Q: A tryptophan near the target's N terminus sits on a helix beside an exposed strand. How does a 64-residue minibinder meet this site on the Suppressor of fused domain protein from Mycobacteriaceae?

Target: MPMDPAPGWDAIDSALAKLYPGLADVAPHFGRTDARLPGQGIWGITAIPNAEAPHPHWHLVTYGFSNVFESEPRPDDGDIWTDFEWTFRVAADIDLTQPLPAQVPTWSVLLLQRLGDLVFSGSAELDIGHRIQVGGPITLGAPQTDLTAIMFGSDPQLTQIDTGFGRLRFVQLVGVTADAVAAAQSLDNGVAGTLRILESMAETNPLLITDINHSSSK

Starting binder: MSSKYFRQVLEIIEKLREKYGREKVKSVDYIIFSDGKERFFDFEVFDEEGELLESLRVYESDLR

Predicted structure:
């Protein structure tokens, strides 16, 4: 009998294994299901422990905005699947000799799931150049931070891949202050303002790592 | 991480929902991870009020 394919899932895994040889095998994968609403939202989040980078961080990657289990293009009949997954880079000291799941910041997984719920409900479109104010700290109050908004850009290292049913892009979340949002709006109220701010931030933070203990406007 | 591990997670979650009754299980959190030698599946099962019903670890070696 043929194996049930998951070509999109496998393509994401292959891209991560290429970028992070050896780390993909130990990276924890987090998920949550609602018992009464199965199969909704982001299927899961892999957290790569990029501990040896010059600026150690978790590189989070979602599985579920795209149709990771389909091997054929879906009919264009109102399907809400996207051609991207989200990524998020979160500054942390990572000890590869200790259990990894407990080291992943819980707030970062929850934030992705919460924002993902807005996309899947049709309440928001969050793609490259978009921005959203969270209504409080991006950490959901634990811990405190001056970062209260998210800007969306291209992942600096995960380029577009081919899944066999279409392209797959990686859209990175970047935590920013309210002042950064205001600066983006002053430059251009549309997507160009966001991209200009992200480009400026990348001059000193080329991976656009979110550090909740440092104002990200720089 | 191979999609087969996600399918194994779904099978275990279904058994957990059956154990407690589907209306009593609000959500199940899970983690799939490896120590480089063995793969683990950690589950936390929550009721409608957010209280933990069970926390368990399943080893891949115990699935066969």
């Amino acid at each position: 009998m043929p194996m049930d394919p998951a070509p999109g899932w496998d393509a994401i895994d292959s891209a991560l294994a290429k970028l992070y040889p050896g780390l993909a095998d130990v990276a924890p994968h987090f998920g949550r299901t609602d018992a009464r609403l199965p199969g909704q939202g982001i299927w899961g989040i892999t957290a790569i422990p990029n501990a040896e980078a010059p600026h150690p961080h978790w590189h989070l990657v979602t599985y579920g905005f795209s149709n990771v289990f389909e091997s054929e293009p879906r009919p264009d009949d109102g399907d809400i699947w996207t051609d991207f997954e989200w990524t998020f880079r979160v500054a942390a000291d990572i000890d590869l000799t200790q259990p990894l799941p407990a080291q992943v910041p819980t707030w970062s997984v929850l934030l992705l799931q919460r924002l993902g719920d807005l996309v899947f409900s049709g309440s928001a479109e969050l793609d490259i150049g978009h921005r959203i104010q969270v209504g409080g700290p991006i950490t959901l109050g634990a811990p405190q931070t001056d970062l209260t908004a998210i800007m969306f850009g291209s992942d600096p290292q995960l380029t577009q891949i081919d899944t066999g049913f279409g392209r797959l892009r990686f859209v990175q979340l970047v935590g920013v202050t309210a002042d950064a949002v205001a600066a983006a709006q002053s430059l251009d109220n549309g997507v160009a303002g966001t991209l200009r701010i992200l480009e400026s931030m990348a001059e000193t933070n080329p991976l656009l790592i979110t550090d909740i203990n440092h104002s990200s406007s720089k | 991480m191979s999609s087969k591990y996600f399918r194994q997670v779904l099978e275990i979650i279904e058994k957990l929902r059956e154990k407690y009754g589907r209306e009593k299980v609000k959500s199940v959190d899970y983690i799939i991870f490896s120590d480089g030698k063995e793969r683990f599946f950690d589950f936390e099962v929550f009721d409608e009020e957010g209280e933990l019903l069970e926390s368990l670890r399943v080893y891949e070696s115990d699935l066969r």

A: The binder's first strand pairs with target H29, G31 and T33, while its first helix lies against that tryptophan, W9. All structures and outcomes here are computed, and none is confirmed by experiment.

Q: Binder R7 and I13, in the first helix, only graze the target. Strand residue Y30 pairs with and rests on target G31, and hydrogen-bonds to W43's backbone. What do R7N, I13E and Y30M do?

A: The design comes out far behind in the prediction. E13 gains a salt bridge with target R36, but M30 keeps only the backbone pairing. Losing the tyrosine may matter, though no mutation is isolated.

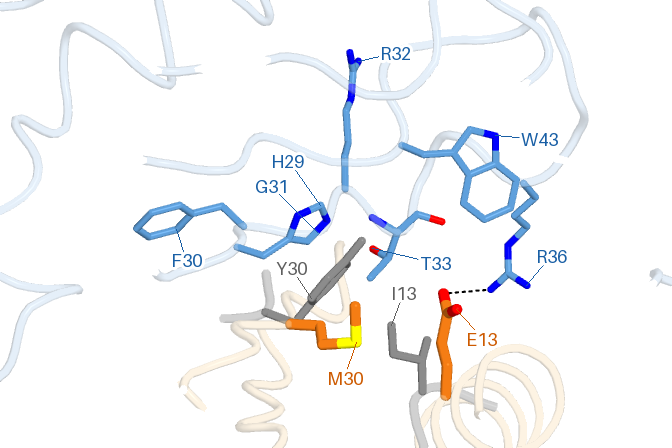
Y30M and I13E near target G31, R36 and W43, with old side chains gray, new ones orange and target residues blue. Dashes in these pictures mark polar contacts in a single prediction; the text counts only contacts that most of the models share.

Q: On the binder's first strand, K26 forms a salt bridge with target D34, and I31 touches target F30 and P101. On its second, R39 brushes target D25. What about K26W, I31F and R39K?

A: Together they are predicted to diminish binding sharply. The salt bridge and the P101 contact both disappear, and either loss could contribute.

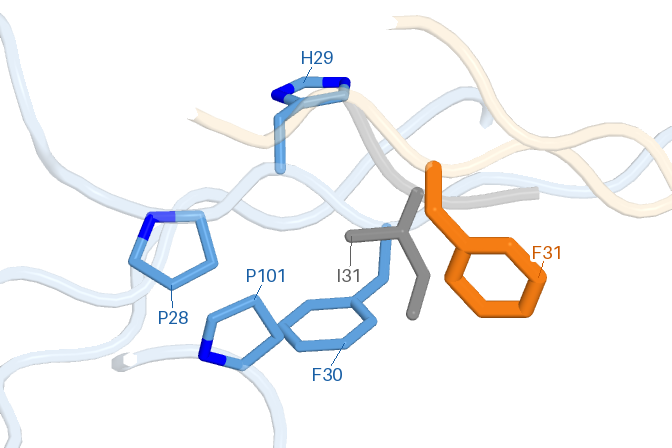
I31F beside target F30 and P101.

Q: And I31Y alone, against that same target pair, F30 and P101?

A: It underperforms badly in silico. Y31 touches target F30 but loses P101, suggesting that a compact, branched side chain fits here better than a ring.

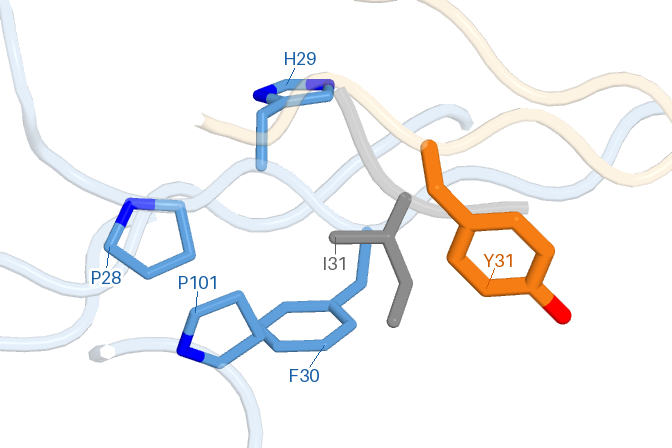
I31Y beside target F30 and P101.

Q: Along the binder strand, V28 pairs with target T33, D29 skims target G31 and R32, and F33 lies against target P28 and P101. How do V28H, D29S and F33I fare?

A: They fall far behind in the prediction. No reliable binding arrangement emerges, so contacts cannot explain the result.

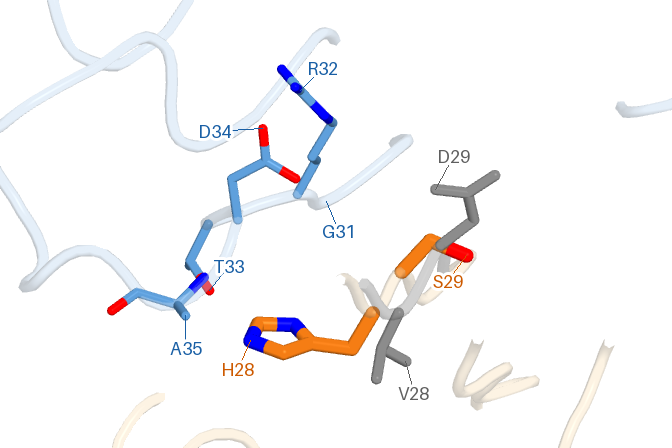
V28H and D29S near target G31, R32 and T33.

Q: What if K26R, V28D and I31F replace the binder residues meeting target D34, T33 and the F30 and P101 pair?

A: The combination is predicted to be strongly deleterious. The binder's placement becomes uncertain, leaving each mutation's share unknown.

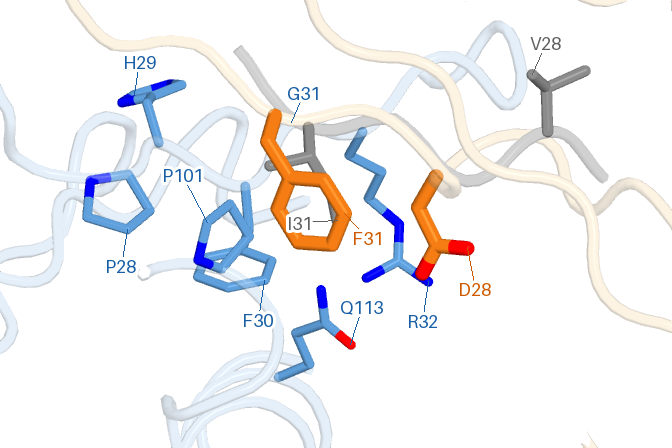
I31F and V28D with target F30, G31 and P101.

Q: In the binder helix, R7 lightly touches target D4, P5, A6 and F69. What does R7Q do?

A: It is predicted to be neutral, so the start remains the best design so far. Q7 makes no lasting contact, and the arginine probably contributes little.

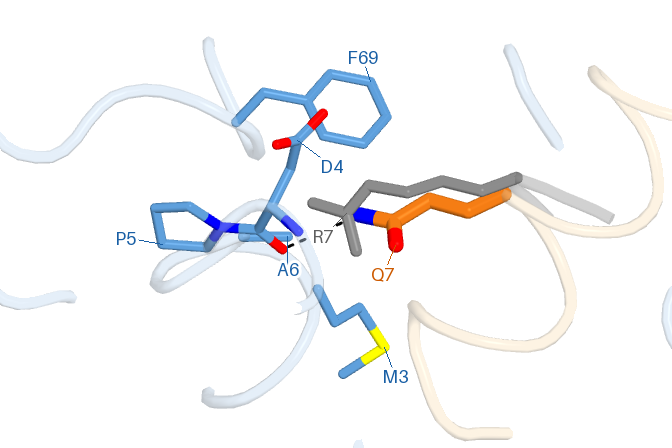
R7Q near target D4, P5, A6 and F69.

Q: Binder Y30 meets target G31 and W43, binder F33 meets target P28 and P101, and neighboring S34 has no stable partner. What about Y30L, F33W and S34G?

A: This design underperforms by a wide margin in silico. W33 adds target P99, but the binder shifts, and both position 30 and F6 lose target W43. Leucine lacks tyrosine's hydroxyl, and glycine may loosen the strand.

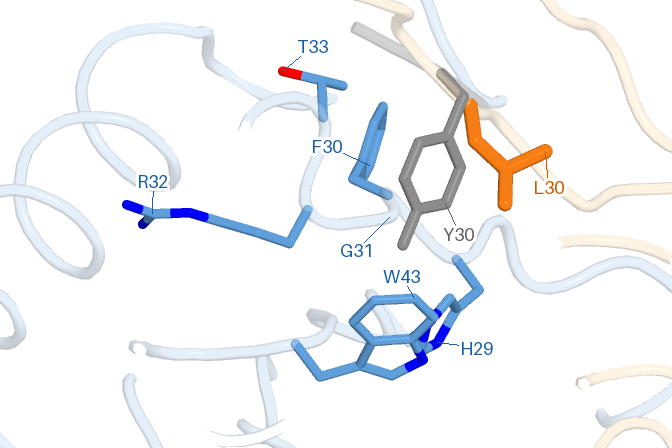
Y30L near target G31 and W43.

Q: Binder strand residue S27 just reaches target T33, D34 and A35. What happens with S27A?

A: It comes out level in the prediction and is not kept. Alanine still grazes target T33 and D34, so the hydroxyl seems dispensable.

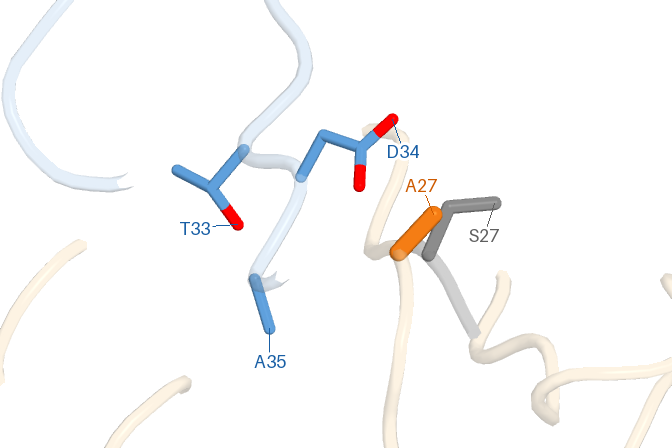
S27A beside target T33, D34 and A35.

Q: In the preceding binder loop, V25 leans on target A35. And V25A?

A: It is predicted to diminish binding greatly. A25 loses that contact, and farther away binder M1 loses target W9 and H29, while binder F6 loses W43. The valine's bulk may help seat the whole binder.

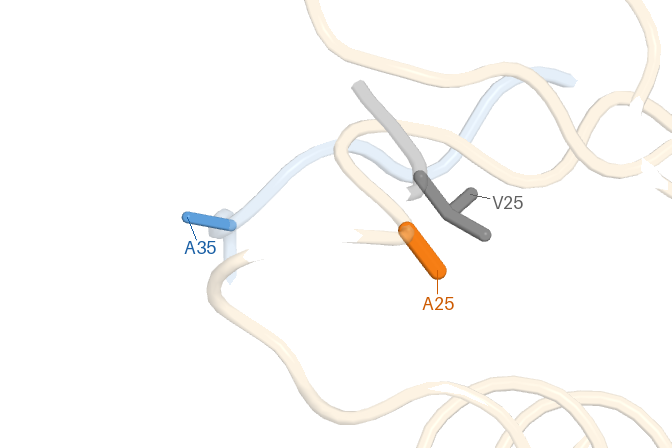
V25A beside target A35.

Q: Binder V28 pairs with target T33 through its backbone. What does V28D do alone?

A: It comes out far behind in the prediction, with no dependable placement. Although aspartate has the same backbone, it favors strands less and may put a charge in a sheltered spot.

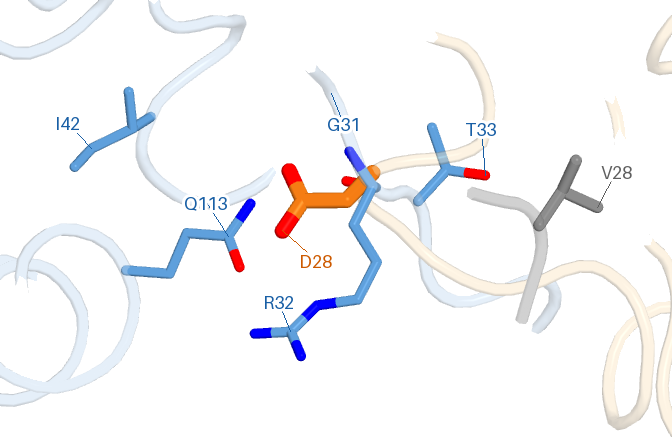
V28D, overlaid on the earlier design's pose, near target T33, I42 and Q113.

Q: Binder Y30, I31 and I32 run along target G31, F30 and H29. How about Y30I, I31V and I32A?

A: They are predicted to be highly deleterious. Backbone pairing survives and V31 retains its partners, but I30 and A32 lose their side-chain contacts. Pairing alone appears insufficient.

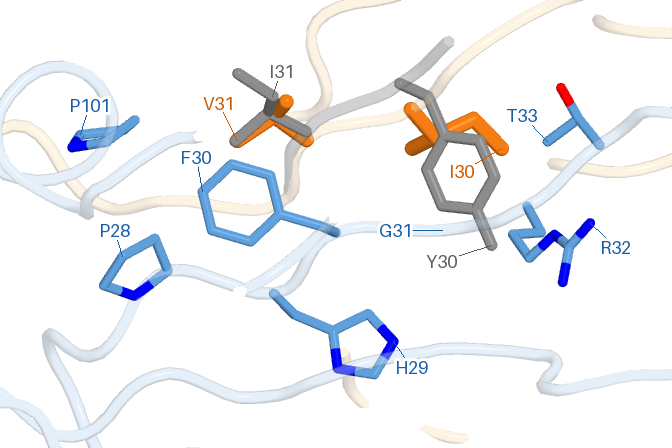
Y30I and I31V with target F30, G31 and P101.

Q: Binder helix residues S3 and R17 touch target W9 and A35, respectively, while V28 pairs with target T33. What follows from S3I, R17Y and V28N?

A: The design underperforms heavily in silico and has no trustworthy bound position. Given V28D, another polar residue at 28 is a plausible cause.

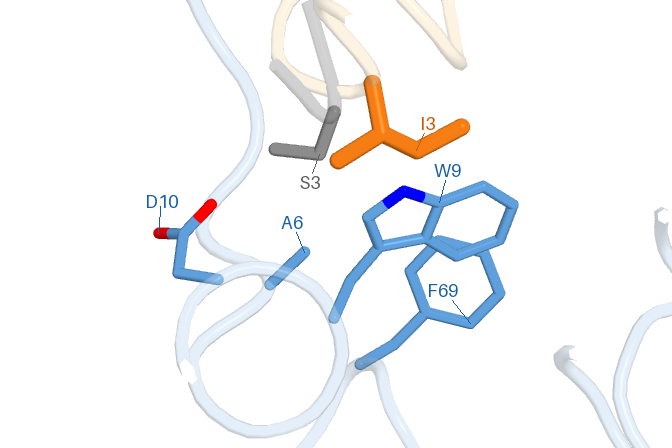
S3I near target A6, W9 and F69.

Q: What about R17K, Y30V and S34F, where binder R17 meets target A35, Y30 meets target G31 and W43, and S34 has no regular contact?

A: A large loss of binding is predicted, so the start is still the best design so far. The complex is too uncertain to supply an explanation.

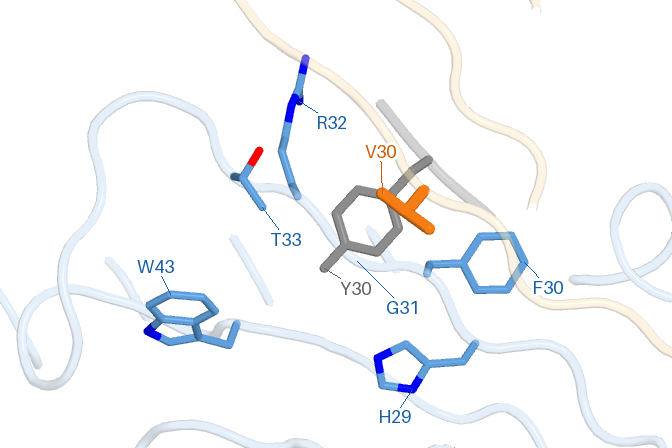
Y30V near target G31 and W43.

Q: At the binder's tip, M1 makes backbone hydrogen bonds to target W9 and D13 and rests against H29. Does M1L matter?

A: It is predicted to be neutral and is not carried forward. Leucine preserves all those contacts, apparently substituting for the similarly hydrophobic methionine.

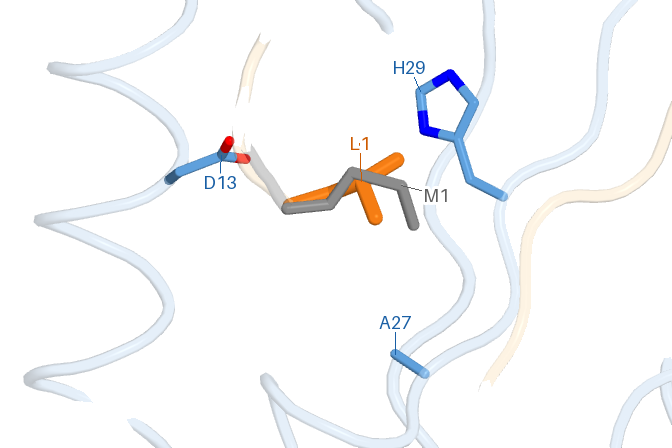
M1L beside target D13 and H29.

Q: Binder S3 sits in the helix against target W9. What does S3Y do?

A: It comes out ahead in the prediction and becomes the best design so far. Y3 keeps target W9 and adds A6 and F69. Its broad ring probably covers nonpolar surface that serine cannot reach.

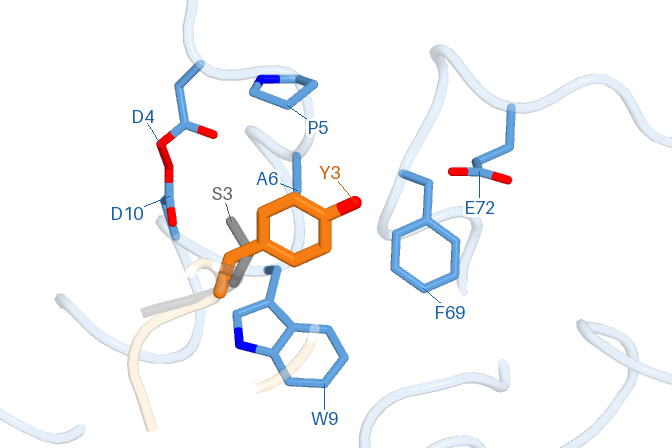
S3Y among target A6, W9 and F69.

Q: With Y3 in place, binder M1 meets target W9, D13 and H29, R7 has no persistent contact, and F33 touches target P28, L100 and P101. What about M1P, R7F and F33Y?

A: They are predicted to boost binding, and all three join the best design so far. P1 keeps target W9 and H29 but loses D13. F7 takes over target F69 from Y3. Y33 adds target V26 and a hydrogen bond to L100's backbone. The new ring and hydroxyl may both help, but their effects cannot be separated from the proline's.

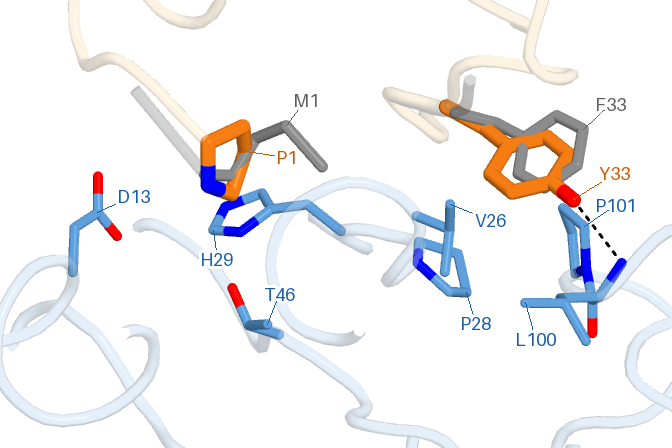
F33Y and M1P with target V26, H29, L100 and P101.

Q: In that design's helix, F6 contacts target W9, W43 and F69, and I13 grazes target T33. Binder Y30 meets target G31, R32 and W43. How do F6H, I13V and Y30H fare?

A: They underperform severely in silico and are dropped. V13 settles against target T33, but H6 loses target W9, and H30 loses target R32 and the W43 hydrogen bond. Histidine is probably too small and polar to stand in for these rings.

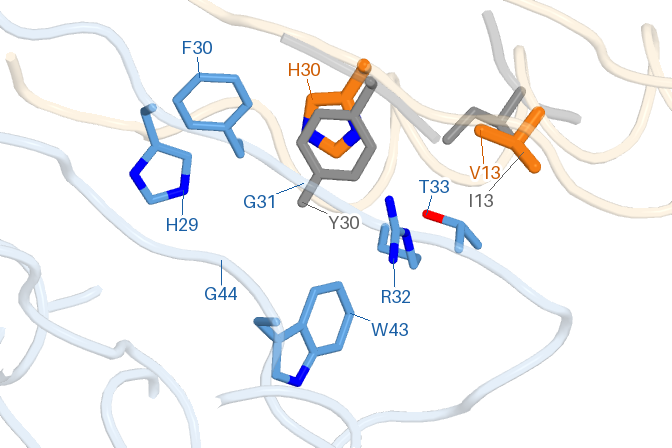
Y30H and I13V near target G31, T33 and W43.

Q: Which design is best overall?

A: The one carrying M1P, S3Y, R7F and F33Y, which comes out far ahead of the start in the prediction and has a confidently modelled interface: PSYKYFFQVLEIIEKLREKYGREKVKSVDYIIYSDGKERFFDFEVFDEEGELLESLRVYESDLR

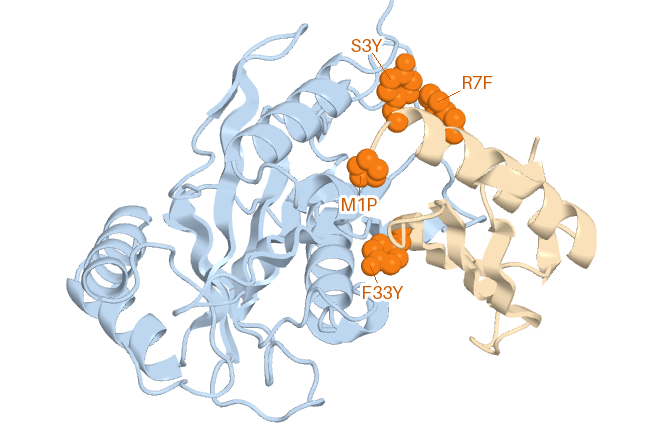
The final complex, with the target pale blue, the binder pale orange and side chains differing from the start as orange spheres.

Q: What does this target want from a binder?

A: The predictions favor a strand that pairs with target H29, G31 and T33 through binder I32, Y30 and V28, supported by branched hydrophobic residues at 25 and 31. Tyrosine suits position 30, where its ring can lie over the target's glycine and its hydroxyl can reach W43's backbone, although every replacement comes with other mutations.

They also favor aromatic residues on the binder helix around target W9, W43 and F69. The evidence is clearest for Y3, while F6 and F7 are judged only in combinations, as is Y33 against the target's prolines. Binder positions 1, 7 and 27 tolerate some change. The predictions argue against a charged or polar residue at 28, a ring at 31, trimming V25, and giving up the tyrosine at 30.